# Reading side-chain swaps in a minibinder for a viral nucleoside diphosphate kinase

The surface this binder covers is the exposed edge of a β-sheet and the largely hydrophobic patch between that edge and the neighbouring helices. It belongs to nucleoside diphosphate kinase from Megamimivirinae. The 92-residue minibinder lays its first strand along the edge and its first helix across the patch.

Target sequence: MQRTLVLIKPDAFERSLVAEIMGRIEKKNFKIVSMKFWSKAPRNLIEQHYKEHSEQSYFNDNCDFMVSGPIISIVYEGTDAISKIRRLQGNILTPGTIRGDLANDIRENLIHASDSEDSAVDEISIWFPETKMETDN

Starting binder: GRDRRFFQLNFYDDEGNLATIVSQRFTARIENEEDDDELNRRLVRLLVGFFDAIRGKTPEEKKELFEELVEQVRELFEEFERRAEEQRRRRQ

Predicted starting complex, target first:
Amino acid sequence: MQRTLVLIKPDAFERSLVAEIMGRIEKKNFKIVSMKFWSKAPRNLIEQHYKEHSEQSYFNDNCDFMVSGPIISIVYEGTDAISKIRRLQGNILTPGTIRGDLANDIRENLIHASDSEDSAVDEISIWFPETKMETDN
Amino acid sequence: GRDRRFFQLNFYDDEGNLATIVSQRFTARIENEEDDDELNRRLVRLLVGFFDAIRGKTPEEKKELFEELVEQVRELFEEFERRAEEQRRRRQ
């Protein structure tokens, strides 16, 4: 079983899409292993999450967006969870995906999902430092 | 046993400081796939209901709803911990 990190972003709360997004992932039989609700995203964790982009011109705008409202951080588990949840996240152009069906903007795009095993390990350690990330099934 | 599921709610005040933390842990091993699926489904329903219910609420109303959610998650986890222990004893 593989684990991945998902962030549900503030625009999902503003647009009342949290239930829809979590429902889509649950219907694909991915299990919530860990979850934290944050009534306001902590900027220090957001900056760590985006640290590889810290020198980009859009870095502060991205961080400002992510701290603008509540977020959920979630560890999902399932077979090939990283690639399958990335496919479910999709993009604005792909009908049937979270972003294709629900997102209106490239930047305010509802959901983050880890894009590799290395990213998943790093991001889980940022958001869930108190849990073990071993996949001992 | 390692932690199998970890659930935490964090409420920040207007100054960005963490003001309230509540957590629940599920440490039992569920070997029955049907029970694991049911636990996940019921957990997701509780979370979805909470996130829908807090729309447009005041901070105090959100805190009250959040405390109710934590109690419901605690009861759910206790139920499945009992099921897992019963199944373990049947196998001994």
């Amino acid at each position: 079983m593989q684990r991945t990190l998902v962030l549900i972003k503030p625009d999902a709360f503003e647009r009342s899409l949290v239930a829809e997004i979590m429902g889509r992932i649950e219907k694909k039989n991915f299990k919530i292993v860990s979850m934290k609700f944050w009534s306001k995203a902590p900027r220090n964790l957001i900056e760590q999450h985006y640290k590889e982009h810290s020198e980009q011109s859009y870095f502060n705008d991205n961080c400002d967006f992510m701290v603008s409202g509540p977020i959920i951080s979630i560890v999902y588990e399932g077979t090939d969870a990283i690639s399958k949840i990335r496919r479910l996240q999709g993009n604005i152009l792909t009908p049937g995906t979270i972003r294709g069906d629900l997102a209106n903007d490239i930047r305010e795009n509802l959901i983050h999902a880890s894009d590799s095993e290395d990213s998943a390990v790093d991001e889980i350690s940022i958001w869930f430092p108190e849990t073990k990330m071993e996949t001992d099934n | 046993g390692r932690d199998r599921r970890f659930f935490q709610l964090n409420f920040y005040d207007d100054e960005g400081n963490l003001a309230t933390i509540v957590s629940q842990r599920f440490t039992a091993r569920i070997e029955n796939e049907e029970d694991d699926d049911e636990l996940n489904r019921r957990l997701v329903r509780l979370l979805v209901g909470f996130f829908d219910a807090i729309r447009g609420k005041t901070p105090e109303e959100k805190k009250e709803l959040f405390e109710e959610l934590v109690e419901q998650v605690r009861e759910l986890f206790e139920e499945f911990e009992r099921r897992a222990e019963e199944q373990r004893r049947r196998r001994q």

The structures and effects on binding are all computed predictions, presumably sensible guesses but never measured. Each step makes one or two swaps in the reference, the best design so far, and these carry forward only if the variant ranks higher. Swapped residues are always the binder's.

## The sheet edge and the patch beside it

What follows from changing Gln8 to Ile and Asn10 to Pro, when the original residues form backbone hydrogen bonds with target Met35 and Phe37, respectively?

The variant ranks about level with the start. Ile8 only grazes target Met35, and Pro10 target Lys36 and Phe37. Proline cannot donate a backbone hydrogen bond, but new packing by binder Arg4 and Phe6 may offset the lost pairing.

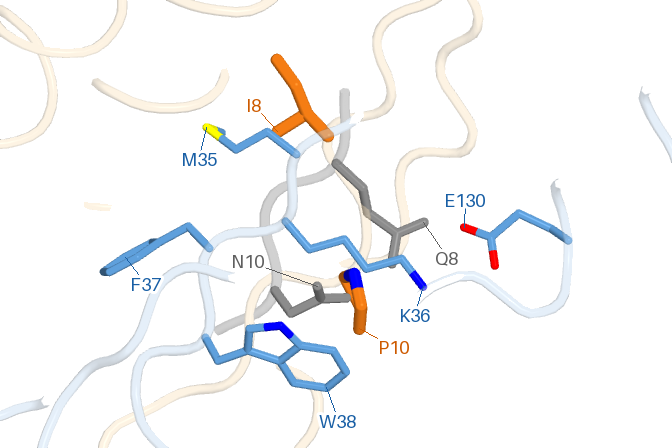
Gln8 to Ile and Asn10 to Pro, with old side chains gray, new ones orange, and target Met35, Lys36, Phe37, Trp38 and Glu130 blue. In every panel, a dashed line is a polar contact in that particular model; a bond that most other predictions lack is treated as absent in the text.

Binder Arg5 hydrogen-bonds to the backbone of target Ile32. How does Arg5 to Leu fare on its own?

It ranks higher and becomes the reference. Leu5 rests against target Ile32 and Val33, while binder Phe6, Arg25 and Val44 gain contacts with target Lys36, Glu134 and Met22, respectively. A hydrophobic side chain probably suits this nonpolar stretch better than a long, charged one.

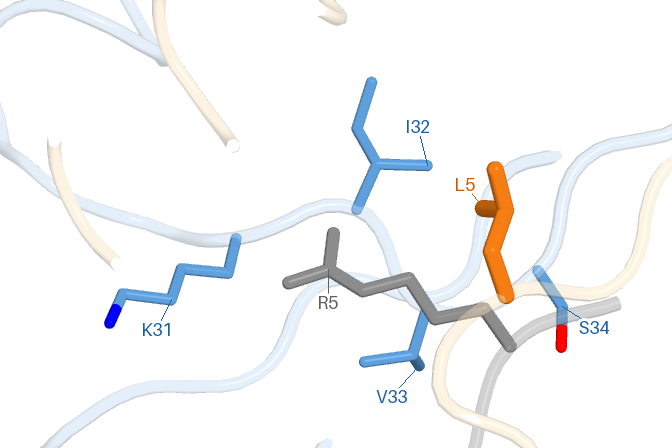
Arg5 to Leu beside target Lys31, Ile32, Val33 and Ser34.

With Leu5 on target Ile32 and Val33, and the binder helix's Arg41 against target Glu26, what do Leu5 to Ile and Arg41 to Asn do?

The design ranks lower. Ile5 has no lasting target contact, and Asn41 hydrogen-bonds to target Glu26. Branching next to the backbone may fit position 5 poorly, though removing a positive charge beside a glutamate could also matter.

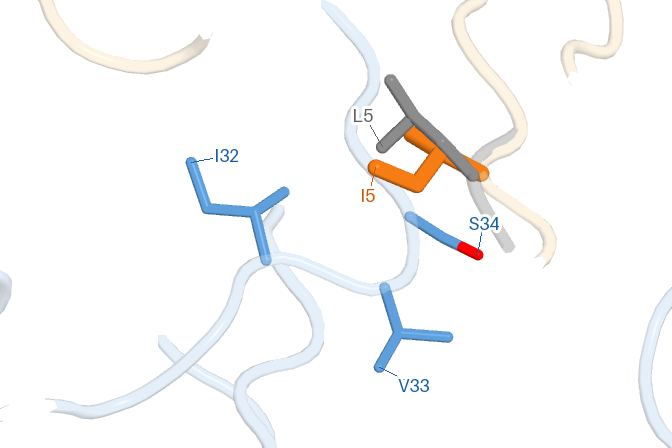
Leu5 to Ile near target Ile32, Val33 and Ser34.

Binder Tyr12 makes a backbone hydrogen bond to target Ser39 and touches Lys40 and Pro42 in the same loop. Binder Phe51 sits among target Phe13, Val18, Met22, Met35, Phe37 and Ile72. Where do Tyr12 to Leu and Phe51 to Ile place the design?

Lower than the reference. Leu12 keeps the loop contacts, but Ile51 reaches only target Phe13, Val18 and Ile72. An underfilled hydrophobic pocket is the likelier cause.

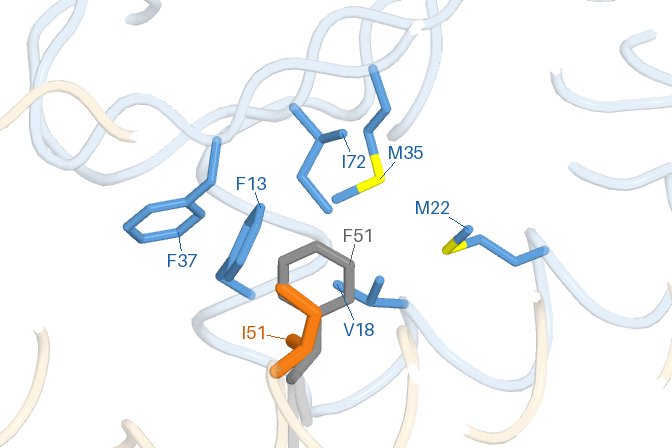
Phe51 to Ile among target Phe13, Val18, Met22, Met35, Phe37 and Ile72.

What about Phe6 to Ala with Arg41 to Glu? Phe6 pairs its backbone with target Val33 and Met35 and lies against target Ser34, Lys36, Phe128 and Glu130, while Arg41 touches target Glu26.

This pair ranks far lower. Ala6 retains just a faint contact with target Val33, and Glu41 puts a negative charge near target Glu26. Lost packing, lost strand pairing and repulsion could all contribute.

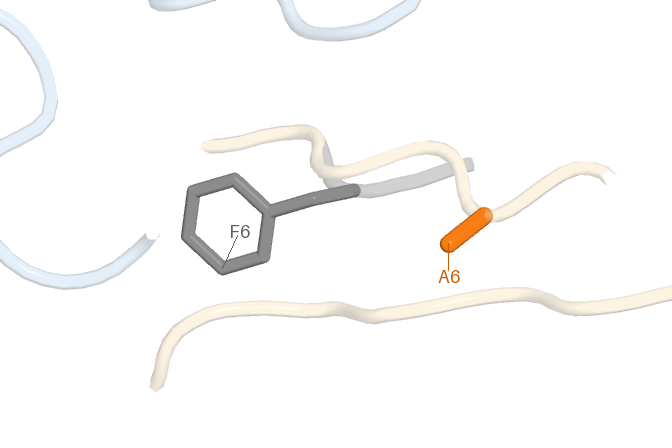
Phe6 to Ala, with the old binder laid onto the new pose.

Binder Gln8 pairs with the backbone of target Met35 and Phe37 and touches Lys36 between them. Arg25, on the binder's second strand, forms a salt bridge with target Glu134. How do Gln8 to Trp and Arg25 to Gly compare?

They rank lower. Trp8 leans on target Glu130, Gly25 makes no stable contact, and binder positions 6 and 8 lose their backbone pairing. The bulky ring may disturb the edge, or glycine may loosen the binder's sheet as it removes the salt bridge.

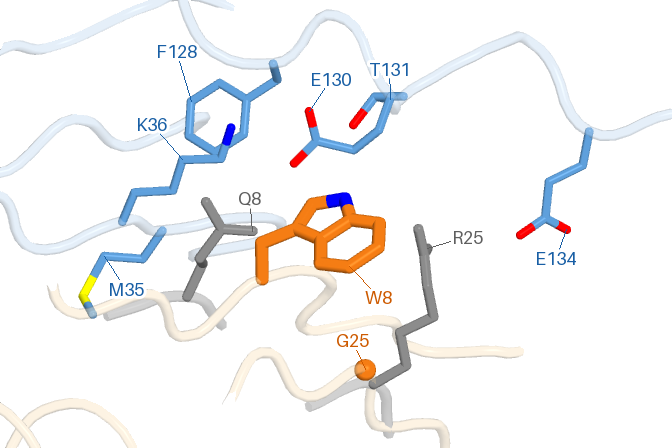
Gln8 to Trp and Arg25 to Gly, with target Met35, Lys36, Glu130 and Glu134.

Suppose the same edge-pairing residue changes differently, Gln8 to Ile, along with Tyr12 to Asp at the contact with target Ser39, Lys40 and Pro42. What results?

The variant ranks lower. Ile8 touches target Glu130, Asp12 touches only target Ser39, and binder Phe6 loses its backbone pairing. Since Ile8 was tolerated in the first step, suspicion leans toward the short, charged Asp12, although the surrounding sequence differed then.

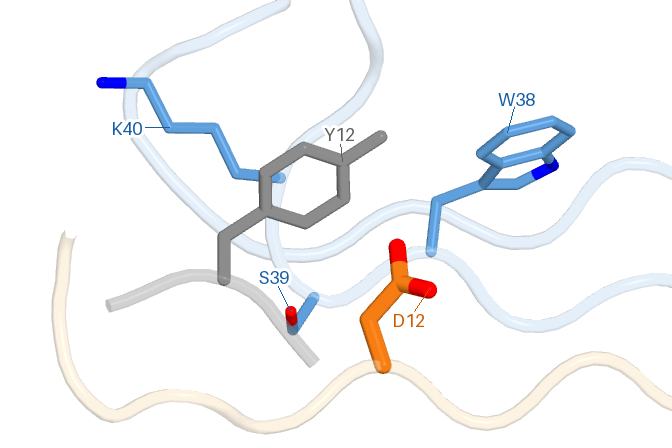
Tyr12 to Asp near target Trp38, Ser39 and Lys40, with the old binder laid onto the new pose.

## The helix face and the start of the strand

Binder Arg4 and Asn40 both hydrogen-bond to the backbone of target Ile32, and Asn40 also bonds to that of target Phe30 and touches target Lys31. What is the effect of Arg4 to Ile and Asn40 to Ile?

The ranking hardly moves, so the reference stays. The binder shifts, with Ile4 brushing target Val33 and Ile40 against target Ile32. New contacts, such as binder Phe7 on target Phe37, may balance the lost hydrogen bonds.

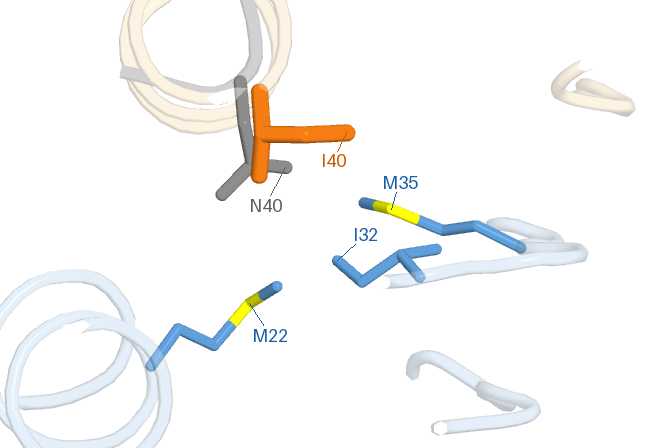
Asn40 to Ile near target Met22, Ile32 and Met35, with the old binder laid onto the new pose.

How does the design respond to Phe7 to Tyr and Val44 to Trp, given that Phe7 lies on target Met35 and Val44 on target Met22 and Glu26?

It ranks lower. Trp44 covers target Met22, Gly23 and Glu26, and the binder moves: Tyr7 meets target Val33, Asn10 pairs with target Met35, and Phe6 loses its pairing. Extra bulk at either position may push the strand out of register.

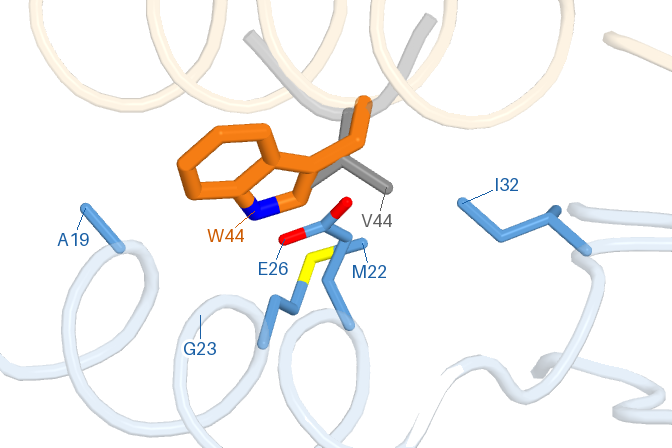
Val44 to Trp beside target Ala19, Met22, Gly23, Glu26 and Ile32.

Binder Phe6 spans the sheet edge and target Phe128 and Glu130, while Arg55, in a binder loop, hydrogen-bonds to target Ser16. What comes of Phe6 to Trp and Arg55 to Phe?

A lower rank. Trp6 preserves the backbone pairing and most of the packing, apart from target Ser34, whereas Phe55 finds no steady partner. The lost polar contact may be responsible, but this step cannot clear the larger ring.

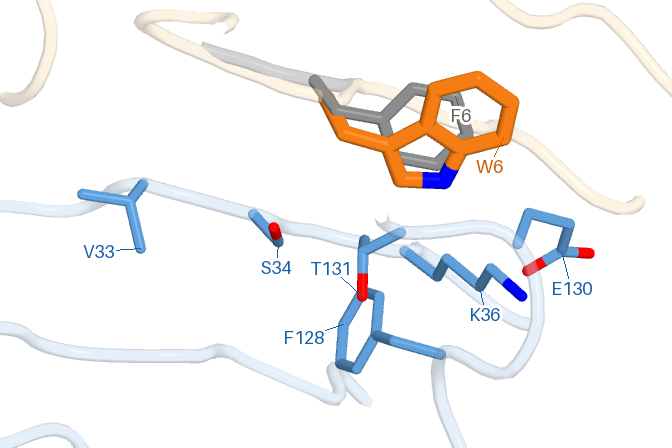
Phe6 to Trp among target Val33, Ser34, Lys36, Phe128 and Glu130.

Binder Val48 faces Ala19 and Met22 on a target helix. Where does the single swap Val48 to Tyr rank?

Far lower. Tyr48 keeps both contacts and adds a hydrogen bond to the backbone of target Gly23, but binder Val44 and Leu47 lose touch with target Met22. The ring probably props apart helices that need to lie close.

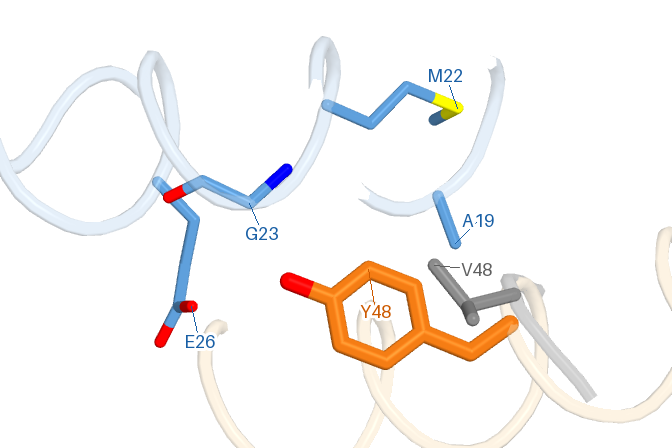
Val48 to Tyr facing target Ala19, Met22, Gly23 and Glu26.

What happens with Asp3 to Arg and Phe7 to Ile, where Asp3 sits near the like charge of target Glu134 and Phe7 rests on target Met35?

The variant ranks higher, and both swaps join Leu5 in the reference. Arg3 hydrogen-bonds to the backbone of target Ile32, while Ile7 only skims target Met35. Trading repulsion for a hydrogen bond is a plausible explanation, though neither swap is tested alone.

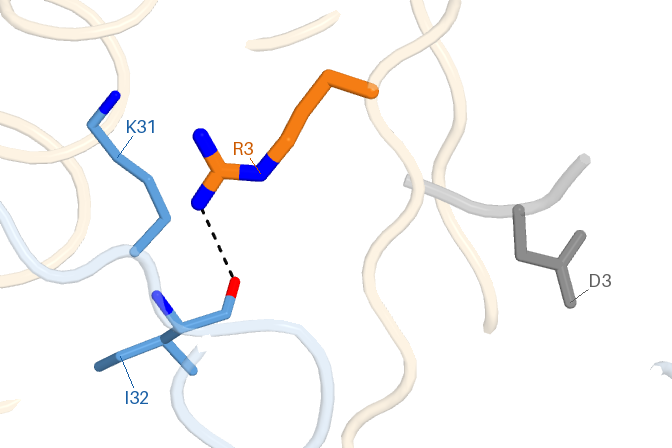
Asp3 to Arg near target Lys31 and Ile32, with the old binder laid onto the new pose.

## The two ends of the interface

Binder Ile7 lightly touches target Met35, and binder Asp37 forms a salt bridge with target Lys31. How do Ile7 to Tyr and Asp37 to His fare?

Together they rank far lower. Tyr7 has no persistent target contact, while His37 touches target Asn29 and hydrogen-bonds to target Lys31. Both variants containing Tyr7 drop, hinting at a poor fit, but the contacts do not explain so large a fall.

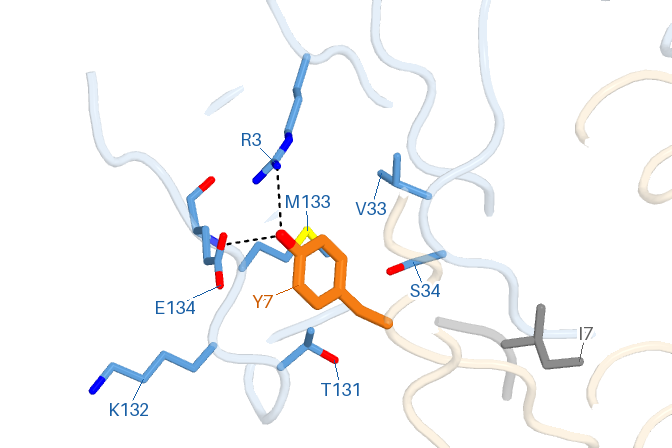
Ile7 to Tyr near target Val33, Ser34, Thr131 and Glu134, with the old binder laid onto the new pose.

Now take Tyr12 to Leu and Asp37 to Asn. With Tyr12 contacting target Trp38, Ser39, Lys40 and Pro42, and Asp37 bridged to target Lys31, what should one expect?

The rank is about the same, and neither swap is kept. Leu12 holds the loop, exchanging target Trp38 for Ala41, and Asn37 makes the contacts that His37 did. That salt bridge thus seems dispensable, and the tolerance of Leu12 points again to Ile51 in the earlier pair.

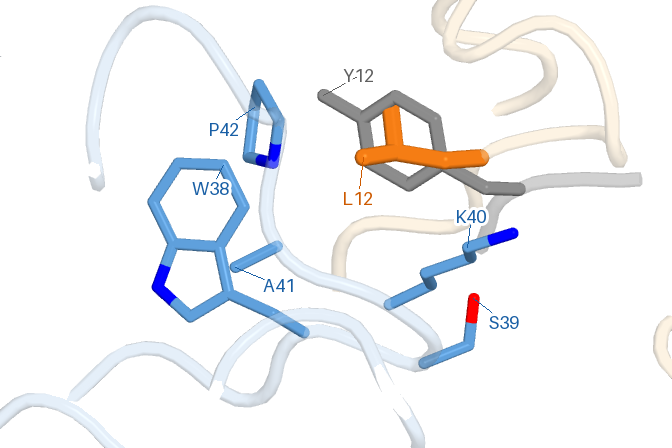
Tyr12 to Leu beside target Trp38, Ser39, Lys40, Ala41 and Pro42.

Binder Phe11 lies against target Phe37 and Ser39, while Ile21, on the binder's second strand, has no regular target contact. What do Phe11 to Thr and Ile21 to Arg bring?

This design ranks higher and takes over as the reference. Thr11 stays on target Ser39, and Arg21 just reaches target Trp38. Elsewhere, binder Glu33 gains a salt bridge to target Lys31 and binder Lys62 meets target Phe37, although binder Arg25 loses target Glu134 and binder Leu47 loses target Met35. The benefit may be indirect and cannot be assigned to either swap.

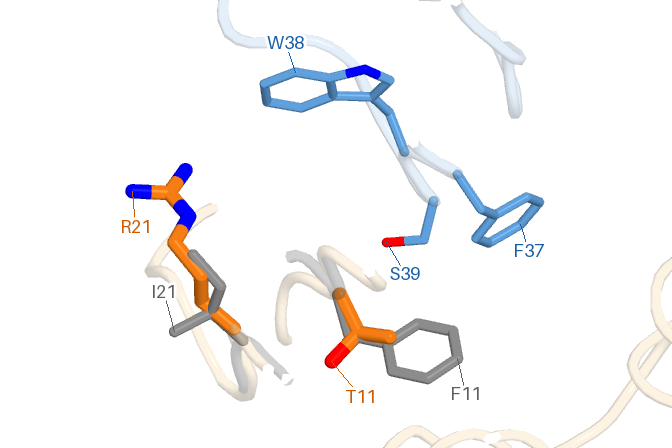
Phe11 to Thr and Ile21 to Arg near target Phe37, Trp38 and Ser39.

## The hydrophobic patch and its charged neighbours

Binder Ile54 touches target Phe37. What does trimming it, Ile54 to Val, do?

The ranking is essentially unchanged, and Ile54 stays. Val54 still reaches target Phe37, as binder Phe50 now does, so the extra methyl group appears to matter little.

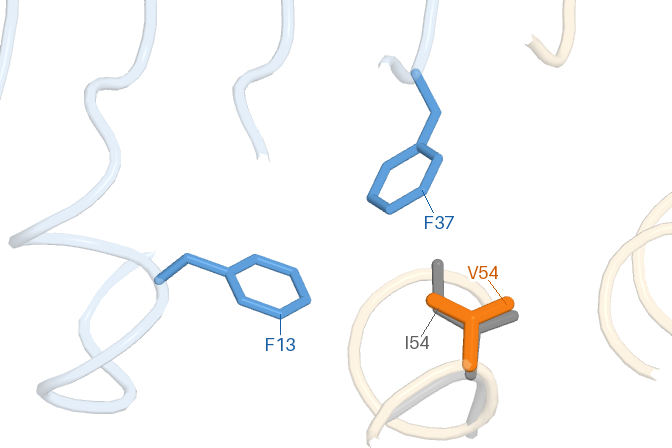
Ile54 to Val beside target Phe13 and Phe37.

Binder Arg3 bonds to the backbone of target Ile32. Binder Gln8, besides pairing with the edge, touches target Lys36 and hydrogen-bonds to target Glu130. How do Arg3 to Phe and Gln8 to Glu rank?

About even with the reference, which stands. Phe3 grazes target Lys31 and Ile32. Glu8 keeps the pairing and forms a salt bridge with target Lys36, perhaps offset by repulsion from target Glu130. The hydrogen bond from Arg3 does not look essential.

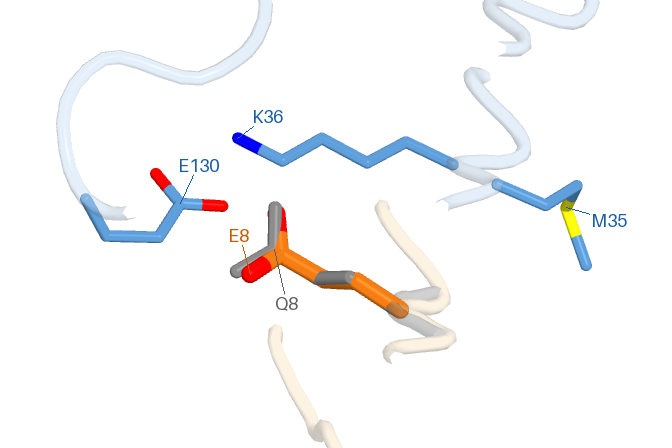
Gln8 to Glu with target Met35, Lys36 and Glu130.

What if Gln8 to Glu comes instead with Asn40 to Gln, where Asn40 bonds to the backbone of target Phe30 and Ile32 and touches Lys31 between them?

Again the rank holds, and the reference is retained. Glu8 meets the same opposing charges, and Gln40 reproduces the contacts of Asn40, suggesting that either amide can serve.

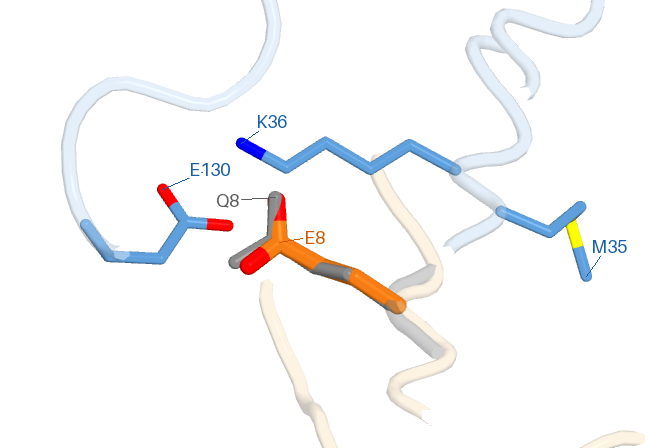
Gln8 to Glu near target Met35, Lys36 and Glu130.

Binder Leu5 covers target Ile32 and Val33, and binder Leu47 rests on target Met22. What is the outcome of Leu5 to Val with Leu47 to Arg?

The variant ranks far lower. Val5 scarcely reaches its partners. Arg47 lies along target Met22 and Met35 and forms a salt bridge with target Glu26, but binder Arg41 loses that glutamate and binder Val44 loses target Met22. Burying a charge may cost more than the bridge returns, and the shorter Val5 may add to the loss.

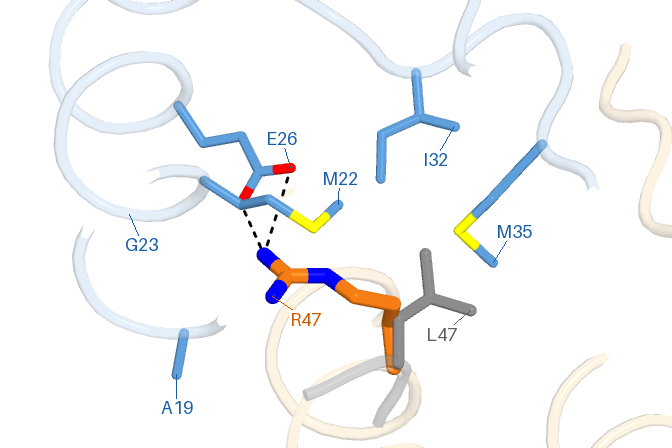
Leu47 to Arg among target Ala19, Met22, Glu26, Ile32 and Met35.

## The interface as a whole

The best design combines Asp3 to Arg, Arg5 to Leu, Phe7 to Ile, Phe11 to Thr and Ile21 to Arg. It ranks far higher than the start, and its interface is predicted with confidence.

Its sequence: GRRRLFIQLNTYDDEGNLATRVSQRFTARIENEEDDDELNRRLVRLLVGFFDAIRGKTPEEKKELFEELVEQVRELFEEFERRAEEQRRRRQ

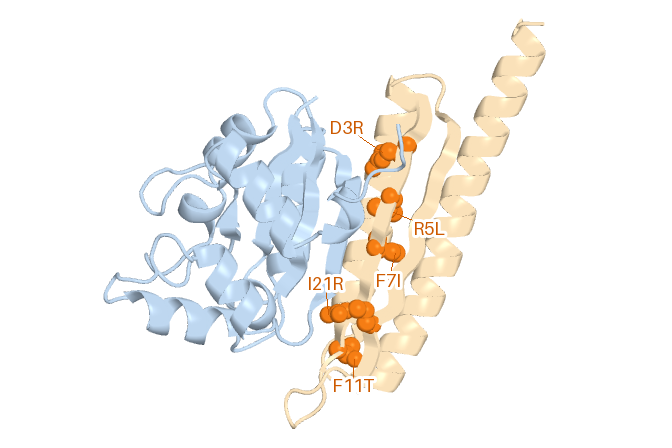
The final complex, with the target pale blue, the binder pale orange and the side chains that differ from the start as orange spheres.

The predictions favor a binder strand whose positions 6, 8 and 10 pair with the target backbone from Val33 to Ser39. Along that strand they favor leucine at 5, the only improvement isolated by a single swap, with phenylalanine at 6, glutamine or glutamate at 8, and tyrosine or leucine at 12.

On the binder helix, they favor Phe51 filling the hydrophobic pocket and modest aliphatic side chains at 44, 47 and 48 around target Met22. At the rim, the best design sets acidic residues near target Lys31, Arg41 beside target Glu26, and Arg55 against the backbone of target Phe13. Binder positions 40 and 54 appear more forgiving.

The clearest thing to avoid is a large ring at binder position 48. Paired swaps also argue, less directly, against β-branched residues at 5, alanine at 6, tyrosine at 7, tryptophan at 8 or 44, acids at 12 or 41, arginine at 47 and a smaller side chain at 51. In these models, a new hydrogen bond or salt bridge does not make up for disturbing the packing between the helices.